# Substitutions in an antibody Fv against bacterial universal stress protein Usp

Target, Usp: MKILLPVNHSEISSRIIEGLAERIHWLPPGTVTLLHVVDMDRLAYRMIPDFQLEMVSAQAAEAGSVLLEKQAALLREAGFTVELRMETGAPREVIPRIANDENFALLVLGRRSSGEVRDVLFGSVTNHALHRVRCPVLLF

Starting Fv, numbered sequentially along each chain: VH: QVQLVQSGAEVKKPGASVKVSCKAFGYPFVFSYDHWVRQAPGQGLEWVGWISPAGAITNYAQKFQGRVTMTRDTSISTAYMELSRLRSDDTAVYYCARQPFSGRRSNALQYWGQGTMVTVSS VL: DIQMTQSPSSVSASVGDRVTIACRASQSITYFLNWYQQRPGKAPQLLIYAASSLQSGVPSRFSGSGSGTDFTLTINSLQPEDFATYYCQQSVNYPWTFGGGTKLEIK

Here is the predicted structure of the unmutated complex.
């Protein structure tokens, strides 16, 4: 079973990882692809000289690596087989595309914390994915 | 395309240290780990460890823990591996190799340096 | 640590032959198995990733199969440039580990 699990630096990602780690027995044997998407446009790279862009890009990749390795360690300790993956682009475009094009069997996403914005249960990435992905979605 | 060029052969005495460099050309994939793999004469491949894109985290095989230090200088696209307290059984060719994070090859050593022979002898 | 066992350790074959190399993991690695080719005096080169996917530029006479613990590299219609040492490698857990290698020699 191929599971796609997008992660970022938010508390939502930590909650998903903990929730999934506690529930390994609910899932058939398989692999989790931990995906971190670096949004290069949000980092405002367009006016930066090439050598500074390389350094800023390396720092962004570094932060993603630290996040991915930490979350992977938690899932591996719980018994998951974990692949690490990093892509560039807009998360709301990249995540559904990878889920569909690479035939993932399950996409795991999160909800917003209760008590936040009234009538808004999902963030932009989750809302976009629910309209586009063809596979089942597990929400935490 | 991507080319990894390593520093030249080294001859060292037991107890010394060696520092091998690995410079990347042609495609500065910042979304990759730099791995080091060694091969003793006539032997197979042995994983030494990796360093993250900006050098903040490393992962070393247990047998090298405490003797190996990996560093990276992103401004010149160069990774380094230093091995201290050398012994005769550290004699090997040391390879740098890159694991890209992007695409379907994200868990493979896609690009390899030419290797650096390190000889440890009295 | 995950131990990787290759067999045979060496094989002699002629140009045009079909050769099969086996690799076994000490525990399930799902499909995270790579194959490398190392020609004499050269660095290893990636041949196959994710058990069965050919690296760009690798001839179609190479194929990989298997999942879990048992994997196979097959070379159809050997060419002179295929005489090398082949290594399998798991990439599921640290430390990453290699098989002992299979040396393919011309008969």
């Amino acid at each position: 079973m191929k599971i796609l699990l997008p992660v970022n630096h938010s508390e939502i990602s930590s909650r998903i990882i903990e929730g999934l780690a506690e529930r390994i027995h609910w899932l058939p044997p398989g692999t989790v692809t931990l995906l971190h998407v670096v949004d290069m446009d949000r980092l405002a790279y367009r006016m930066i000289p090439d050598f500074q862009l390389e350094m800023v890009s390396a720092q962004a990749a570094e932060a993603g690596s630290v996040l991915l390795e930490k979350q992977a360690a938690l899932l591996r300790e719980a018994g998951f087989t974990v692949e690490l993956r990093m892509e560039t682009g807009a998360p709301r475009e990249v995540i559904p595309r990878i889920a569909n094009d690479e035939n993932f069997a399950l996409l795991v996403l999160g909800r917003r914390s209760s008590g936040e914005v009234r009538d808004v249960l999902f963030g932009s990435v989750t809302n976009h994915a629910l309209h586009r992905v063809r596979c089942p979605v597990l929400l935490f | 395309q991507v080319q990894l060029v390593q520093s030249g052969a080294e001859v060292k005495k037991p107890g010394a240290s060696v520092k091998v460099s690995c410079k990347a050309f042609g495609y500065p994939f910042v979304f990759s780990y730099d791995h080091w793999v060694r091969q003793a004469p006539g032997q197979g491949l042995e994983w030494v460890g990796w360093i993250s894109p900006a050098g903040a985290i490393t992962n070393y095989a247990q047998k090298f823990q405490g003797r190996v230090t990996m560093t990276r200088d992103t401004s010149i696209s160069t990774a380094y591996m230093e091995l201290s307290r050398l012994r005769s059984d550290d004699t090997a060719v040391y390879y740098c190799a890159r694991q890209p994070f992007s695409g379907r090859r994200s868990n493979a050593l896609q690009y390899w340096g030419q290797g650096t022979m390190v000889t440890v002898s009295s | 640590d995950i131990q990787m066992t290759q067999s045979p350790s060496s094989v002699s074959a002629s140009v045009g032959d079909r050769v099969t190399i086996a690799c076994r993991a000490s525990q399930s690695i799902t499909y995270f198995l790579n194959w490398y080719q190392q020609r004499p005096g050269k660095a290893p080169q990636l041949l196959i990733y994710a058990a069965s996917s050919l690296q760009s530029g690798v001839p179609s006479r190479f194929s990989g199969s298997g999942s879990g613990t048992d994997f196979t590299l097959t070379i159809n219609s050997l060419q002179p440039e295929d005489f090398a040492t082949y290594y399998c490698q798991q990439s599921v857990n640290y430390p990453w580990t290699f098989g002992g290698g299979t040396k393919l020699e011309i008969k």

Every structure and binding outcome here is computed rather than measured.

## VH S102P

VH S102, in CDR-H3, only grazes target strand residues M86 and E87. With proline here, the mutant ranks far lower than its parent, the starting design. The model cannot place it reliably on the target. Proline removes a backbone NH and restricts the loop, which may disturb the neighbouring backbone hydrogen bonds to that strand.

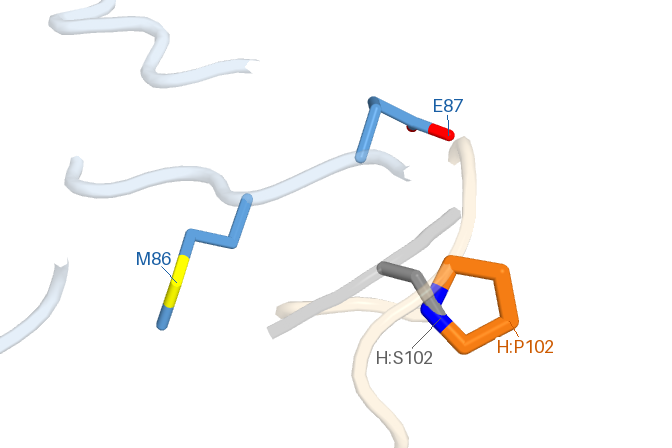
VH S102P beside target M86 and E87, with the old side chain gray, the new one orange and target residues blue. Dashes in these pictures mark polar contacts in a single prediction; only those that persist from model to model count as bonds in the text.

## VH A56H

In CDR-H2, VH A56 rests against target helix residue E62 and hydrogen bonds to it through the backbone. Predicted affinity decreases sharply with histidine, so alanine stays. No dependable complex emerges, possibly because the ring is too large for a loop fitted closely around this glutamate.

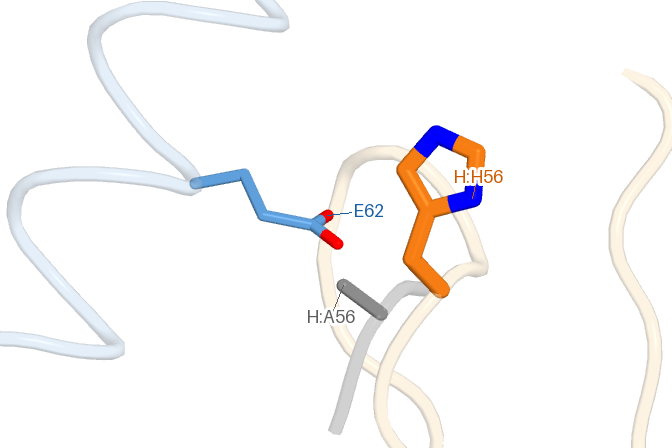
VH A56H with target E62.

## VH F101W

VH F101, in CDR-H3, contacts target S65 and M86 and shares a backbone-to-backbone hydrogen bond with the methionine. Tryptophan is expected to hurt badly and is not kept. Its contacts are uncertain, but the larger indole may not fit between helix and strand without pulling the paired backbones apart.

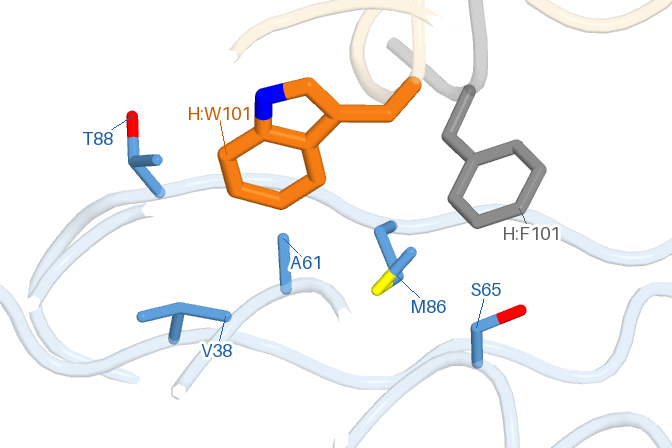
VH F101W among target V38, A61, S65, M86 and T88.

## VL V92A

VL V92, in CDR-L3, lies against target strand residue T81. The alanine mutant ranks higher and becomes the parent. VL A92 only brushes target R76, T81 and V82, and VH S106 loses its hydrogen bond to target E83. These contacts do not explain the gain, though a smaller side chain might let nearby loops settle more comfortably.

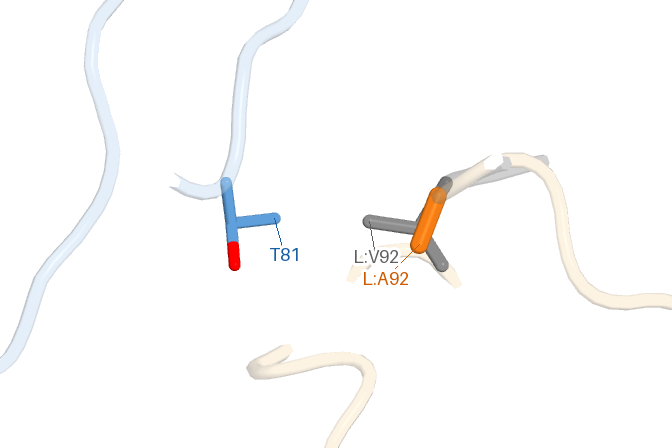
VL V92A next to target T81.

## VH W50S

VH W50, in CDR-H2, presses against target helix residue E69. With serine, the Fv is far less likely to bind, by the model, and tryptophan is retained. The mutant has no trustworthy binding geometry. Serine probably leaves a gap where the broad ring covers the glutamate and may also support the adjacent loops.

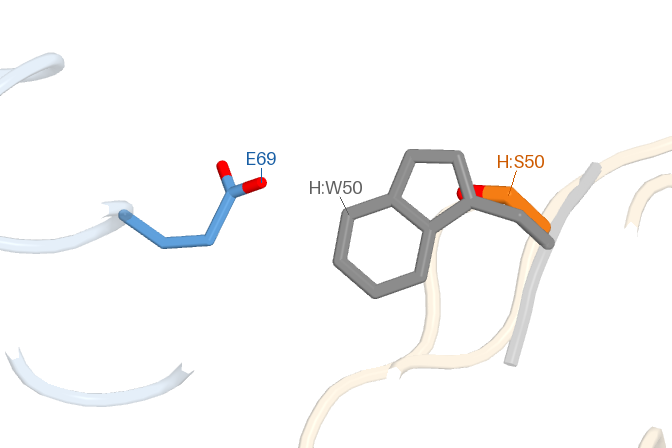
VH W50S overlaid on the parent's pose, with target E69.

## VH F101L

In the current parent, VH F101 meets target M86 through both packing and a backbone hydrogen bond. Predicted affinity increases with leucine, which is carried forward. VL A92 remains, and VH L101 keeps both interactions. Together with the tryptophan result, this suggests that a compact hydrophobic side chain fits against the methionine better than a large aromatic one.

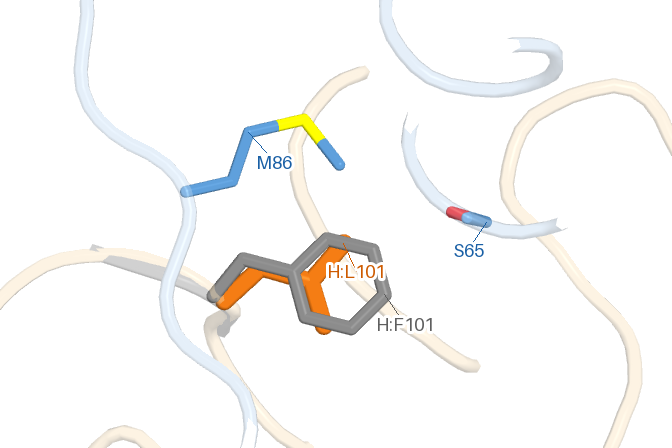
VH F101L with target S65 and M86.

## VH V30P + VH S32V + VL F32L

In CDR-H1, VH V30 touches target helix residue A58, while VH S32 has no consistent target contact. VL F32, in CDR-L1, covers target strand residues T31, T81, V82 and E83. The combination is expected to help, and all three substitutions enter the parent.

VH P30 contacts target S57 as well as A58, VH V32 still has no stable partner on the target, and VL L32 keeps its contacts except target V82. VH N107 gains a hydrogen bond to the backbone of target L84. VL T30 now rests on target G30 and exchanges packing against target T31 for a hydrogen bond, while VL Y31 loses its bond to that threonine. Proline may steady CDR-H1 and leucine may let CDR-L1 reseat, but no single substitution can be credited.

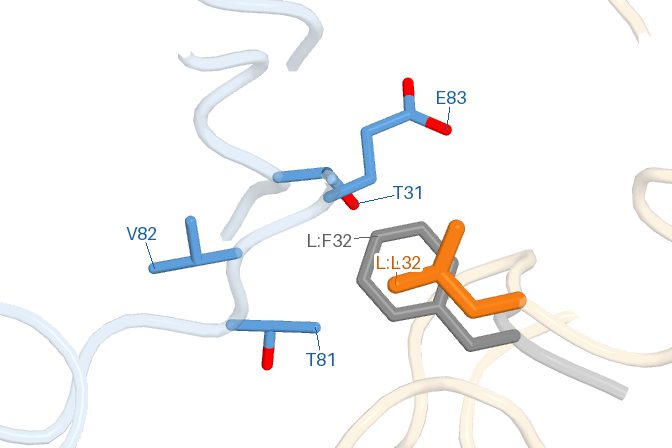
VL F32L with target T31, T81, V82 and E83.

## VH N107G

VH N107, in CDR-H3, lies against target E83 and hydrogen bonds to the backbone of target L84. Glycine ranks far lower and is dropped. The model gives no reliable complex. Removing the amide presumably costs an anchor on the strand, and glycine may also loosen the loop.

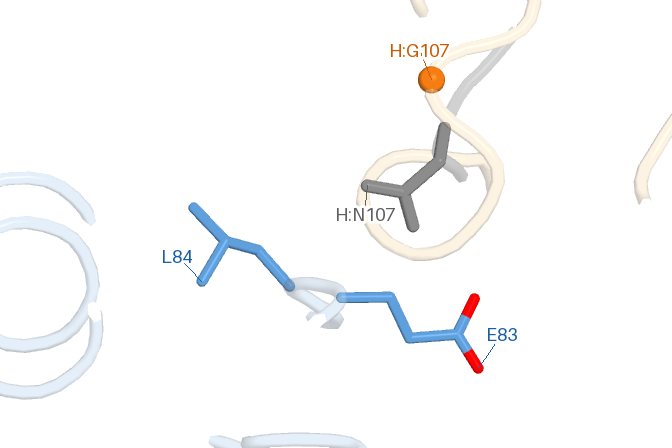
VH N107G overlaid on the parent's pose, with target E83 and L84.

## VL Y31F

VL Y31, in CDR-L1, contacts target K2 and T31 and hydrogen bonds to target E83. Predicted affinity is about the same with phenylalanine, so the parent stands. VL F31 preserves the packing but loses the bond, suggesting that the hydroxyl adds little here.

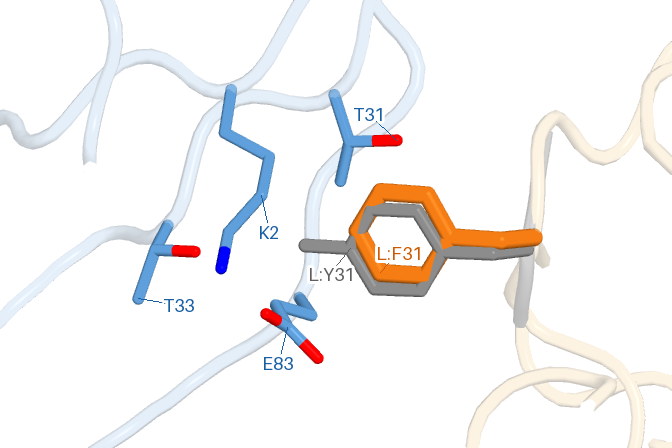
VL Y31F among target K2, T31, T33 and E83.

## VH Y33Q + VH A54N + VL N93Q

VH Y33, in CDR-H1, lies across target S65 and E69 and hydrogen bonds to the latter. VH A54, in CDR-H2, touches target E62 and bonds to it through the backbone. VL N93, in CDR-L3, just reaches target R76.

By the model, this mutant is much less likely to bind, and none of its substitutions is kept. Its placement is unresolved. Losing the tyrosine ring or crowding target E62 could be responsible, but the three effects cannot be separated.

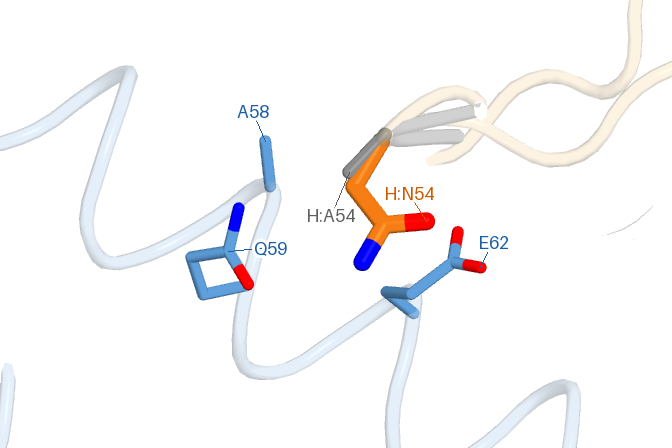
VH A54N overlaid on the parent's pose, with target A58, Q59 and E62.

## VH N107Q

Glutamine adds one methylene to VH N107, which touches target E83 and bonds to the backbone of target L84. The mutant ranks about level with the parent, and asparagine stays. VH Q107 makes both contacts, although VH R104 loses its salt bridge to target E102. Set beside the glycine result, this suggests that having an amide side chain matters more than its exact reach.

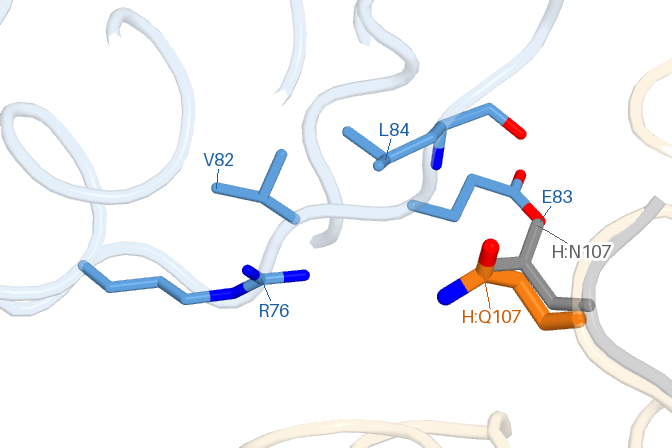
VH N107Q with target R76, V82, E83 and L84.

## VH A56V

VH A56 still sits against target E62 and offers it a backbone hydrogen bond. Valine is expected neither to help nor to hurt, leaving the parent unchanged. Both interactions persist. The site seems to accept a small branched side chain more readily than histidine, although that substitution belongs to an earlier parent.

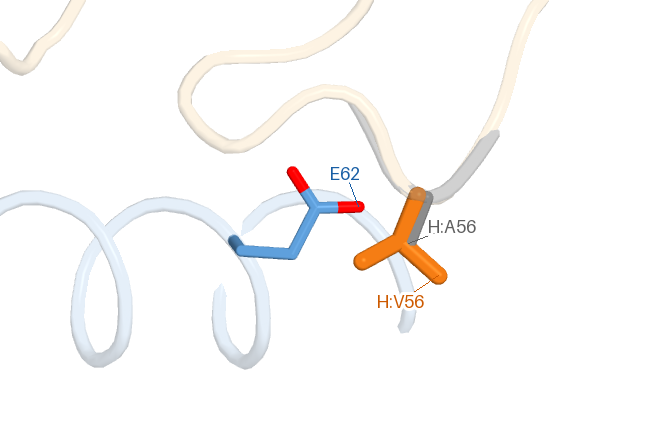
VH A56V beside target E62.

## VH R104E

VH R104, in CDR-H3, contacts target helix residue E102 and forms a salt bridge with it. Reversing the charge leaves predicted affinity essentially unchanged, and arginine remains. VH E104 still touches target E102, now bringing like charges together. The pairing apparently contributes little, perhaps because water screens it.

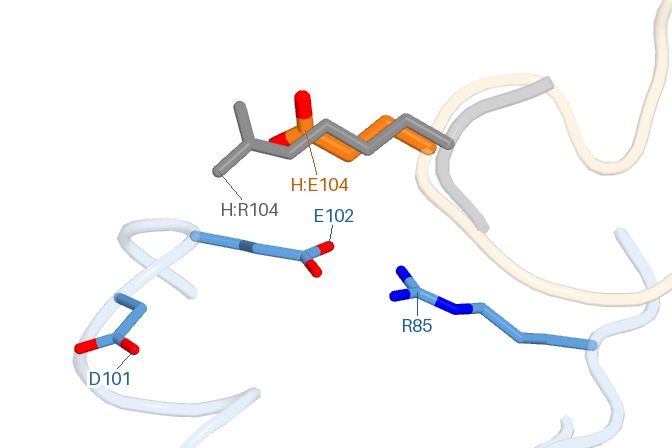
VH R104E with target R85, D101 and E102.

## VH P28T + VH P53N + VH N107G

VH P28, in CDR-H1, has no lasting target contact, and VH P53, in CDR-H2, rests on target A61. VH N107 engages target E83 and the backbone of target L84. Predicted affinity decreases steeply, so the parent is retained. No convincing complex is modelled. VH N107G alone causes a large drop and could account for this one, leaving the effects of the two proline replacements unknown.

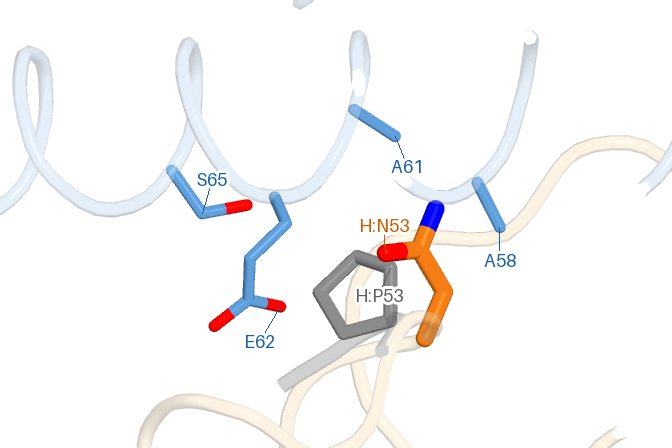
VH P53N overlaid on the parent's pose, with target A58, A61, E62 and S65.

## The final design

The best design carries VH V30P + VH S32V + VH F101L + VL F32L + VL V92A. It ranks far higher than the start, and its interface is predicted with confidence.

Final Fv: VH: QVQLVQSGAEVKKPGASVKVSCKAFGYPFPFVYDHWVRQAPGQGLEWVGWISPAGAITNYAQKFQGRVTMTRDTSISTAYMELSRLRSDDTAVYYCARQPLSGRRSNALQYWGQGTMVTVSS VL: DIQMTQSPSSVSASVGDRVTIACRASQSITYLLNWYQQRPGKAPQLLIYAASSLQSGVPSRFSGSGSGTDFTLTINSLQPEDFATYYCQQSANYPWTFGGGTKLEIK

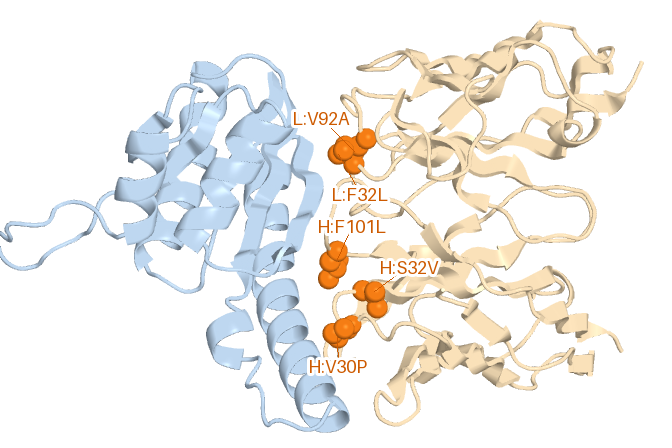
The final complex, with the target pale blue, the binder pale orange and side chains that differ from the start as orange spheres.

## What Usp wants from a binder

Along the target helix, the predictions favor a compact CDR-H2 around target E62, with hydrogen bonds from VH S52 and the backbones of VH A54, A56 and I57. Alanine or valine suits VH 56. Aromatic VH Y33, VH W50 and VL Y94 surround target E69, while VH F31 spans helix and strands. Of these aromatics, only VH W50 is tested alone.

Along the strands, they favor leucine at VH 101, with its backbone paired to target M86, and an amide at VH 107 reaching the backbone of target L84. Either tyrosine or phenylalanine serves at VL 31. Alanine is preferred to valine at VL 92, whose backbone bonds to target R76 in the final model. VH P30, VH V32 and VL L32 are supported only as a set, and the charge at VH 104 appears to matter little.

The predictions argue against bulky rings such as histidine at VH 56 or tryptophan at VH 101, against proline at VH 102, and against cutting VH W50 down to serine or VH N107 to glycine.